# A nanobody against a DUF433 domain-containing protein

The target was a DUF433 domain-containing protein from Cyanophyceae.

Target sequence: MQIQDYFNFLAPDDIRIKGSRIGIESVLYEYIYRAKTPEEIAEQFETITLEDVYATILYYIFNPLGFNQR

Starting nanobody, numbered sequentially rather than by an antibody scheme: QVQLQESGGGTVQPGGSLKLSCSAAPESSLSDYAMGWFRQAPGQEREFVAGIIAFIPLTYYADSVKGRFTISRDNAMNAVYLQMNSVKAEDTAVYYCAAASGIGKEGVRNNIEYWGQGTQVTVSS

A model of the two together, with the target as the first chain:
């Protein structure tokens, strides 16, 4: 499964996880600034899976245009 | 410090196949890193080709290589691979292996920590 299959691309700065309406910025805030593990993040957001969290991280790592915005 | 070493580059005909490898010394385990391949053709910016995350078999491909290239990793061999099939002239570039911060490390922007030295791939008839 490809990682773009995990997301709804509503706008360049509004990317949501399918099935949950949670924006990827919420997941990335926990990962980057709160230093949470993917498992902790998946537990915090009841509507997303561990796989959704990993897909979000992979997208972030290799898509600098999507994540150079503050 | 992780030192990434690419190998497997060379000349290949259009429509052919080539497999690139990227490894590190055993003391520099890659198993916790997201790993990727980038490429740079003369006069162009370095561009993303493929990525693979640690711990689960999740992959990400640039549209230009999707369906033709496959990234994989072998933690026992401490290596990452790029299988290049159905190659085209536009695949000619220097290919770089990249290691990004692993899960459980302090998250930062610009997560690519290490780059390989590059291996040349030339597609010519």
């Amino acid at each position: 499964m490809q990682i773009q299959d995990y997301f709804n691309f509503l706008a360049p700065d509004d990317i949501r996880i399918k099935g949950s309406r949670i924006g990827i910025e919420s997941v990335l805030y926990e990962y980057i600034y709160r230093a949470k593990t993917p498992e902790e993040i998946a537990e915090q957001f009841e509507t997303i899976t561990l796989e959704d969290v990993y897909a979000t991280i992979l997208y972030y790592i290799f898509n600098p245009l999507g994540f150079n915005q503050r | 410090q992780v030192q990434l070493q690419e190998s497997g580059g060379g000349t290949v005909q259009p429509g052919g196949s080539l497999k690139l490898s990227c490894s590190a010394a055993p003391e520099s385990s890659l198993s916790d890193y997201a790993m990727g391949w980038f490429r740079q053709a003369p006069g162009q910016e370095r561009e993303f080709v493929a990525g693979i995350i640690a711990f689960i078999p999740l992959t990400y491909y640039a549209d230009s290589v999707k369906g033709r290239f496959t990234i994989s990793r072998d933690n026992a061999m401490n290596a990452v691979y790029l299988q290049m099939n159905s190659v085209k002239a536009e695949d000619t570039a220097v290919y770089y292996c990249a290691a990004a911060s692993g899960i459980g490390k302090e998250g930062v922007r610009n997560n690519i920590e290490y780059w390989g030295q590059g291996t040349q791939v030339t597609v010519s008839s």

All structures and binding effects described here were computed, not measured.

## Trial 1: positions 34 and 60

Changing binder alanine 34 to valine and tyrosine 60 to arginine weakened predicted binding. Ala34, in CDR1, had rested against target Phe62, while Tyr60, in CDR2, had packed on target Ile3, Leu58, Tyr59 and Phe62. The variant could not be placed reliably. Charged arginine may have suited this nonpolar patch poorly, although valine's extra bulk could also have mattered.

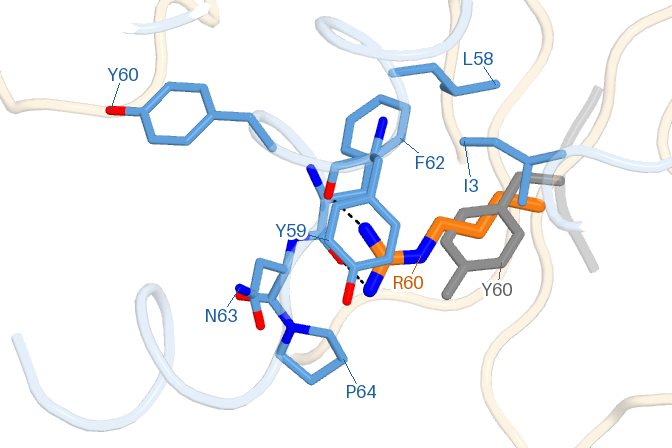
Binder tyrosine 60 to arginine near target Ile3, Leu58, Tyr59 and Phe62, with the old side chain gray, the new one orange and target residues blue. Throughout, dashed lines are the polar contacts of just the one model drawn; the discussion ignores those that don't recur across predictions.

## Trial 2: positions 53 and 108

With isoleucine 53 to leucine and valine 108 to serine, predicted binding was essentially unchanged, and the starting design remained the baseline. In CDR2, Leu53 still met target Tyr54 and Leu58 but no longer Ile57. In CDR3, Ser108 lacked valine's backbone hydrogen bond to target Tyr60. Binder Phe55 and Leu58 also left target Tyr54, and the latter reached target Met1. The similar size and character of the two aliphatic residues may explain the tolerance at 53.

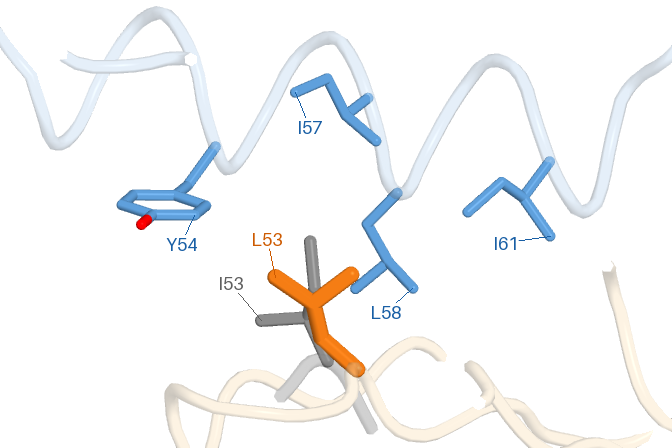
Binder isoleucine 53 to leucine, with target Tyr54, Ile57 and Leu58.

## Trial 3: positions 58 and 102

The modelled interface improved greatly with leucine 58 to isoleucine and glycine 102 to isoleucine. Ile58, in CDR2, kept leucine's partners: target Ile3, Tyr6, Tyr54, Ala55 and Leu58. In CDR3, Gly102 had only grazed target Tyr31, whereas Ile102 hydrogen-bonded to it through the backbone and packed on target Tyr54.

Binder Thr59 also formed a backbone pairing with target Met1, Asn111 hydrogen-bonded to target Tyr31, and Ile56 reached target Glu51. Binder Lys66 lost its packing on target Gln2, and Val108 its bond to target Tyr60. Replacing flexible glycine may have steadied CDR3 while adding nonpolar surface, but neither edit was tested alone. Both entered the baseline.

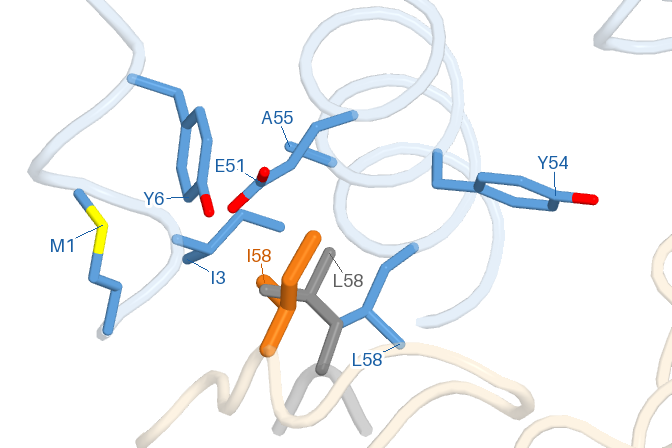
Binder leucine 58 to isoleucine among target Ile3, Tyr6, Tyr54, Ala55 and Leu58.

## Trial 4: positions 58 and 106

Computed binding went down sharply after isoleucine 58 to tyrosine and glutamate 106 to threonine. Tyr58 hydrogen-bonded to target Tyr6 and Glu51 but gave up target Ile3, Tyr54, Ala55 and Leu58. Thr106, in CDR3, lost glutamate's faint contact with target Ile32, Tyr33 and Ala35. The backbone bonds from binder Thr59 to target Met1 and binder Ile102 to target Tyr31 also disappeared. The new polar contacts apparently could not offset these losses.

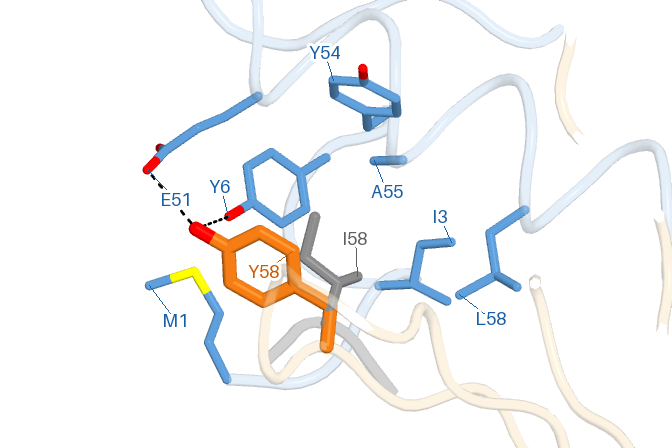
Binder isoleucine 58 to tyrosine, with target Met1, Ile3, Tyr6, Glu51 and Leu58.

## Trial 5: positions 103 and 112

A variant combining isoleucine 103 to valine and isoleucine 112 to tyrosine was predicted to bind far more weakly. These CDR3 residues had only brushed the baseline's target surface, Ile103 at Tyr31 and Ile112 at Ile61 and Phe62. No dependable complex emerged, and such light contacts did not explain the decline.

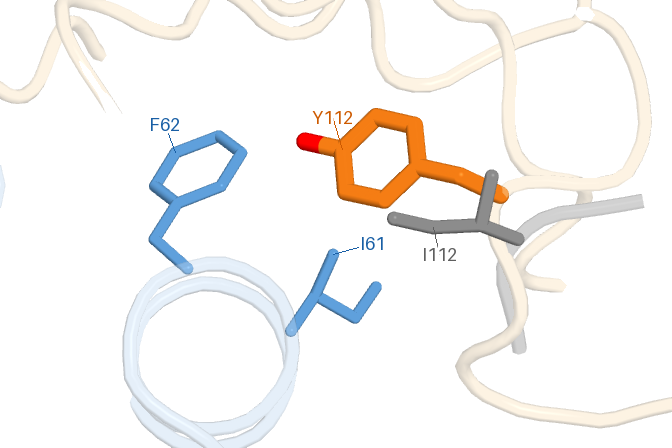
Binder isoleucine 112 to tyrosine beside target Ile61 and Phe62.

## Trial 6: positions 36 and 60

Glycine 36 to leucine, together with tyrosine 60 to phenylalanine, was expected to reduce affinity greatly. Gly36, in CDR1, had lain at the edge of contact with target Phe62, and binder Tyr60 had spanned target Ile3, Gln4, Leu58, Tyr59 and Phe62. The variant's binding mode was uncertain. Phenylalanine removed only a hydroxyl, whereas leucine added a whole side chain, making crowding at 36 a plausible but unproven cause.

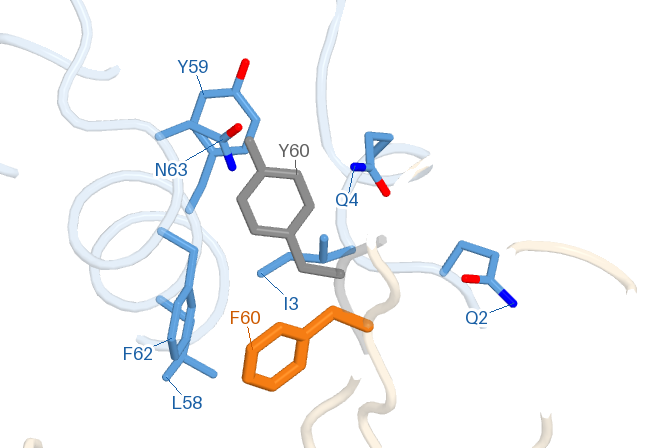
Binder tyrosine 60 to phenylalanine, with target Ile3, Gln4, Leu58, Tyr59 and Phe62.

## Trial 7: positions 36 and 53

Pairing glycine 36 to leucine with isoleucine 53 to phenylalanine made predicted binding much weaker. There was again no trustworthy pose. A rigid ring might have fitted badly where Ile53 had met target Tyr54 and Leu58, but Leu36, shared with the previous trial, could have been sufficient.

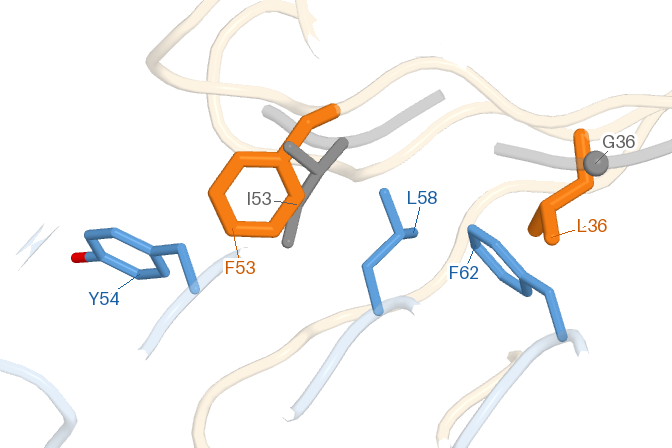
Binder isoleucine 53 to phenylalanine and glycine 36 to leucine, with target Tyr54, Leu58 and Phe62.

## Trial 8: positions 59 and 60

The modelled interface deteriorated with threonine 59 to valine and tyrosine 60 to histidine. Val59, in CDR2, retained the backbone pairing with target Met1 and Ile3 and added packing on target Gln2. His60 kept target Ile3 and Leu58 and hydrogen-bonded to target Asn63, but lost target Gln4, Tyr59 and Phe62. The smaller, more polar ring probably covered this patch less well than tyrosine.

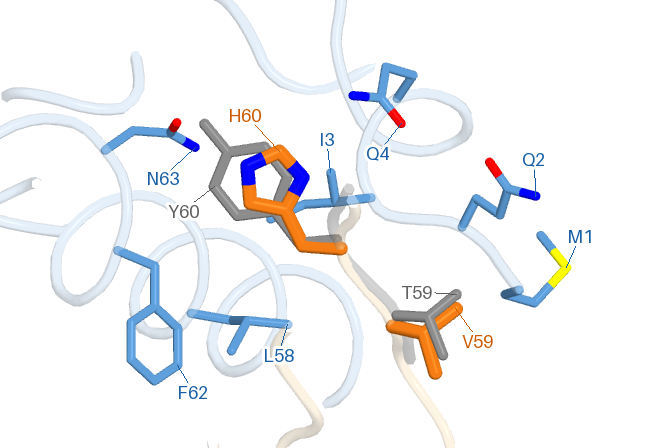
Binder tyrosine 60 to histidine and threonine 59 to valine, with target Met1, Ile3, Leu58, Phe62 and Asn63.

## Trial 9: positions 36 and 58

After glycine 36 to tryptophan and isoleucine 58 to valine, computed binding went down steeply. The complex was too uncertain for contacts to be assigned. Tryptophan may have crowded the space near target Phe62, while the shorter valine may have underfilled the site around target Ile3, Tyr6 and Leu58.

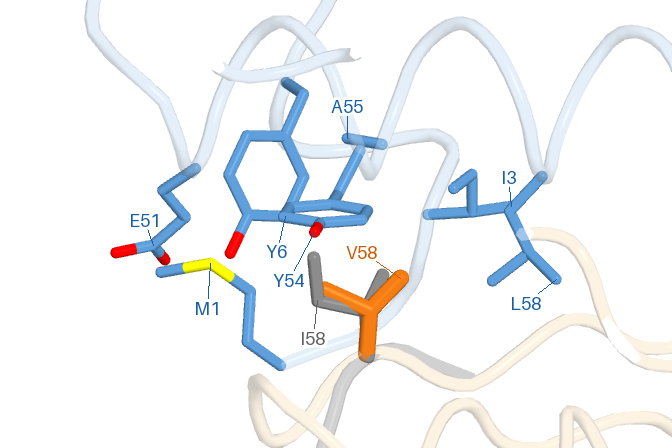
Binder isoleucine 58 to valine among target Ile3, Tyr6, Tyr54, Ala55 and Leu58.

## Trial 10: positions 36 and 51

Glycine 36 to phenylalanine and glycine 51 to arginine gave a design predicted to bind much more weakly. Both glycines had skirted target Phe62, and Gly51, in CDR2, had also approached target Leu58. No clear docking arrangement resulted. The absence of side chains here may have been what left room for the target's aromatic ring.

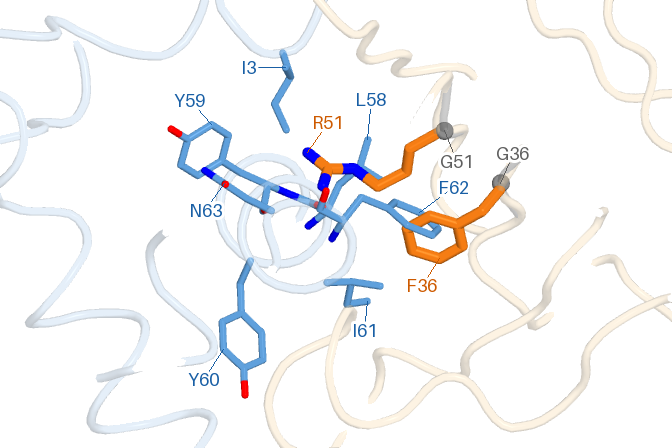
Binder glycine 51 to arginine and glycine 36 to phenylalanine, laid onto the baseline pose near target Leu58 and Phe62.

## Trial 11: positions 101 and 106

Predicted binding was weaker with serine 101 to methionine and glutamate 106 to isoleucine, both in CDR3. Met101 kept serine's light touch on target Ile61 but not on target Tyr31, and Ile106 found no lasting partner. Binder Ile102 lost its backbone bond to target Tyr31, as it had in the other trial that replaced Glu106. These peripheral residues may have helped shape the loop.

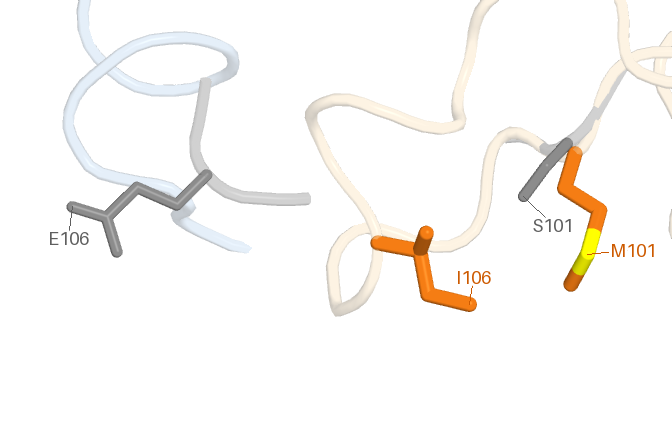
Binder glutamate 106 to isoleucine and serine 101 to methionine, with the old binder laid onto the new pose and no target residue near enough to draw.

## Trial 12: positions 53 and 105

Isoleucine 53 to asparagine plus lysine 105 to leucine was expected to reduce affinity substantially. The variant had no well-defined pose. A polar amide would plausibly be a poor replacement for Ile53 against target Tyr54 and Leu58. Lys105, in CDR3, had only skimmed target Tyr31, Ile32 and Ala35, but its contribution could not be excluded.

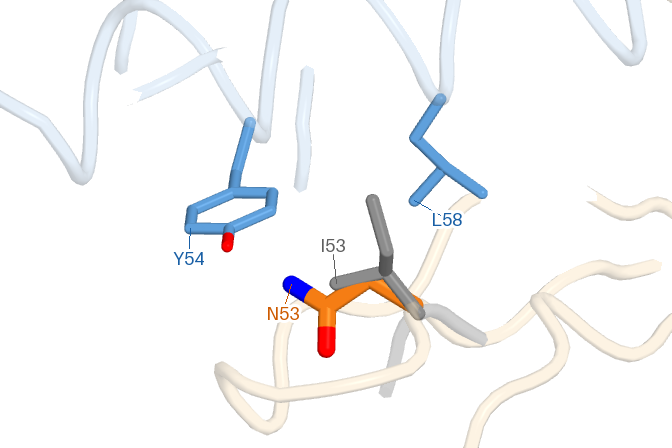
Binder isoleucine 53 to asparagine, laid onto the baseline pose beside target Tyr54 and Leu58.

## Trial 13: positions 56 and 104

With isoleucine 56 to tyrosine and glycine 104 to alanine, the nanobody was predicted to bind far more tightly. Tyr56, in CDR2, preserved packing on target Glu51 and Tyr54 and extended to target Leu50. In CDR3, Ala104 packed on target Tyr31, which glycine had scarcely reached. A broader ring and an added methyl group probably improved the fit, though their shares were unknown. Both edits were carried into the baseline.

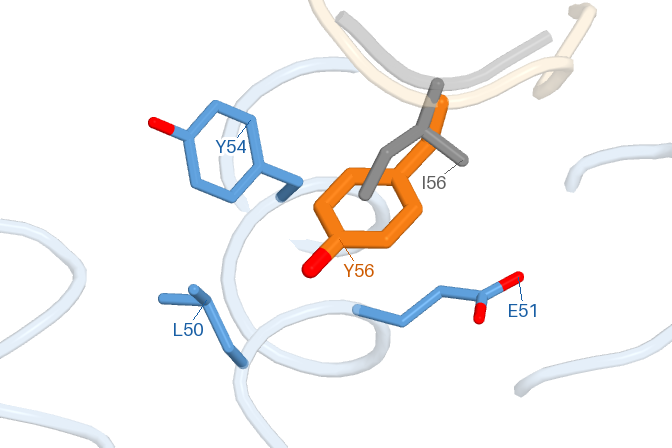
Binder isoleucine 56 to tyrosine against target Leu50, Glu51 and Tyr54.

## Trial 14: positions 55 and 109

Computed binding went up with phenylalanine 55 to tyrosine and arginine 109 to glycine. Tyr55, in CDR2, stayed on target Tyr54. Gly109, in CDR3, gave up packing on target Asn68 but kept the backbone hydrogen bond to target Tyr60, which needed no side chain. Binder Val108 gained packing on target Tyr60, as did binder Ile58 on target Ile3. Glycine may have let the loop settle closer, although the added hydroxyl at 55 could also have helped. This variant became the baseline.

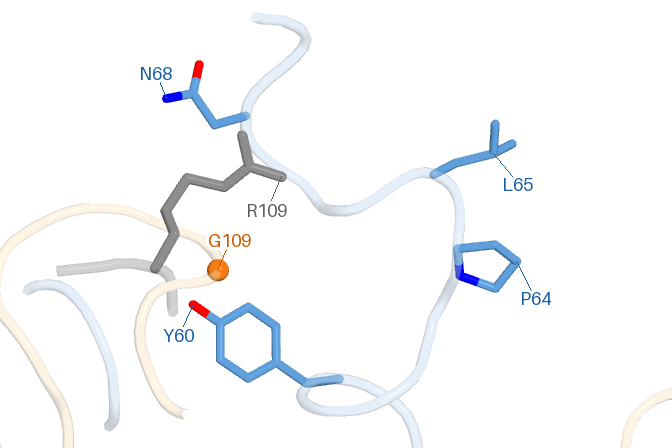
Binder arginine 109 to glycine near target Tyr60 and Asn68.

## Trial 15: positions 53 and 102

The modelled interface deteriorated greatly with isoleucine 53 to tryptophan and isoleucine 102 to tyrosine. Trp53 added target Ile57 to its contacts with target Tyr54 and Leu58. Tyr102 kept the backbone bond to target Tyr31 but exchanged target Tyr54 for Pro38. Despite the wider reach, one or both large rings may have fitted less snugly than isoleucine.

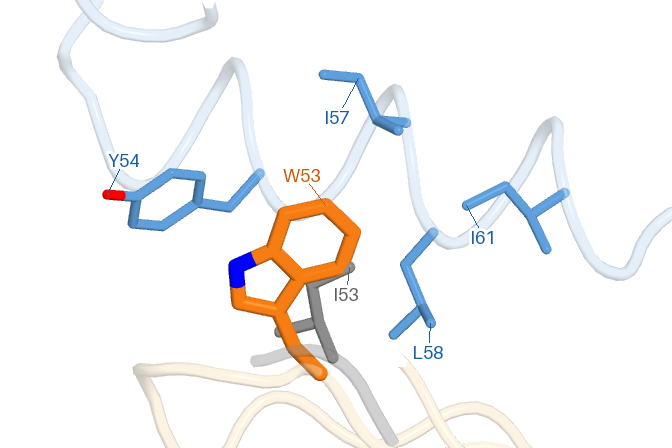
Binder isoleucine 53 to tryptophan, with target Tyr54, Ile57 and Leu58.

## Trial 16: positions 36 and 51

Changing glycine 36 to alanine and glycine 51 to leucine left predicted binding much weaker. Ala36 made no consistent contact, while Leu51 packed on target Leu58 and Phe62. Meanwhile, binder Ile58 lost target Leu58, binder Tyr60 lost target Tyr59, and binder Ala100 lost target Ile61. The added bulk seemed to prop the surfaces apart.

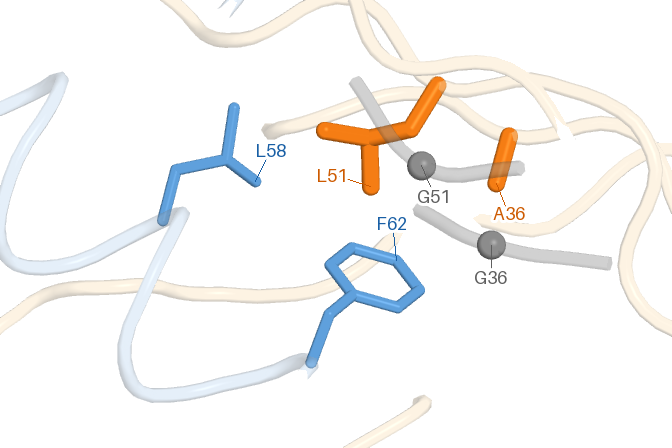
Binder glycine 51 to leucine and glycine 36 to alanine, with target Leu58 and Phe62.

## Trial 17: positions 102 and 111

Isoleucine 102 to valine and asparagine 111 to aspartate were together expected to reduce affinity. Val102 preserved isoleucine's contacts, but Asp111, in CDR3, lost both the hydrogen bond to target Tyr31 and packing on target Ile61. Binder Val108 and Gly109 let go of target Tyr60, although binder Gly107 gained a backbone pairing with target Ile32. Exchanging a neutral amide for a charged carboxylate seemed the likelier cause.

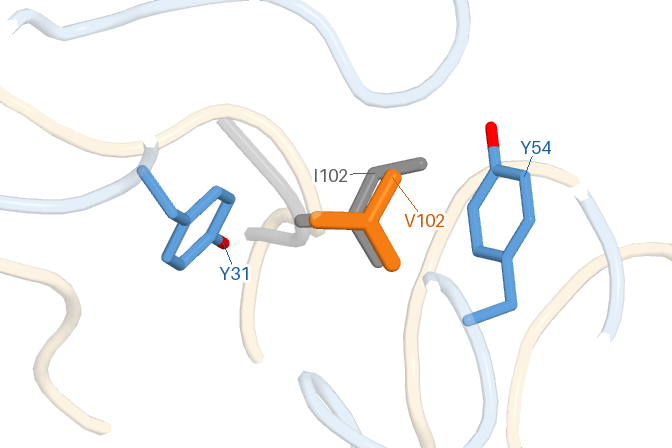
Binder isoleucine 102 to valine, with target Tyr31 and Tyr54.

## The resulting design

The best design came from trial 14 and carried Tyr55, Tyr56, Ile58, Ile102, Ala104 and Gly109. It was predicted to bind far more tightly than the start, with a confidently modelled interface.

Final sequence: QVQLQESGGGTVQPGGSLKLSCSAAPESSLSDYAMGWFRQAPGQEREFVAGIIAYYPITYYADSVKGRFTISRDNAMNAVYLQMNSVKAEDTAVYYCAAASIIAKEGVGNNIEYWGQGTQVTVSS

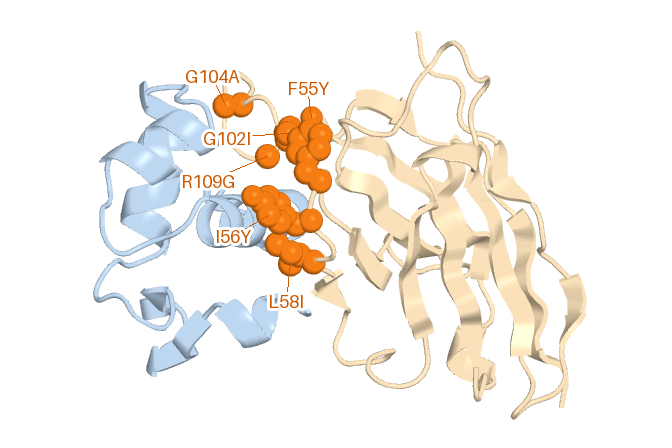
The final complex, with the target pale blue, the binder pale orange and side chains differing from the start as orange spheres.

## What the target wants from a binder

Because edits came in pairs, preferences at single positions remained inferences. The predictions favored nonpolar coverage of the target's helical face around Tyr54, Leu58 and Phe62. In binder CDR2, that meant a medium aliphatic residue at 53, isoleucine at 58, and tyrosines at 55, 56 and 60, with the backbone of 57 and 59 pairing with the target's N-terminus. Binder framework residues Phe38 and Phe48 met target Phe62, with glycines at 36 and 51 apparently leaving room.

In CDR3, the predictions favored Ile102 against target Tyr54, small Ala104 against target Tyr31, and neutral Asn111 hydrogen-bonding to that same tyrosine. Binder Ala100 covered target Ile61, while Val108 and the Gly109 backbone held target Tyr60.

They disfavored designs with side chains at binder positions 36 or 51, large rings at 53, 58 or 102, a polar residue at 53, a charge at 60 or 111, or replacements for Tyr60 or Glu106. New contacts tended to accompany stronger predicted binding only when the central packing and the hydrogen bonds to target Tyr31 survived.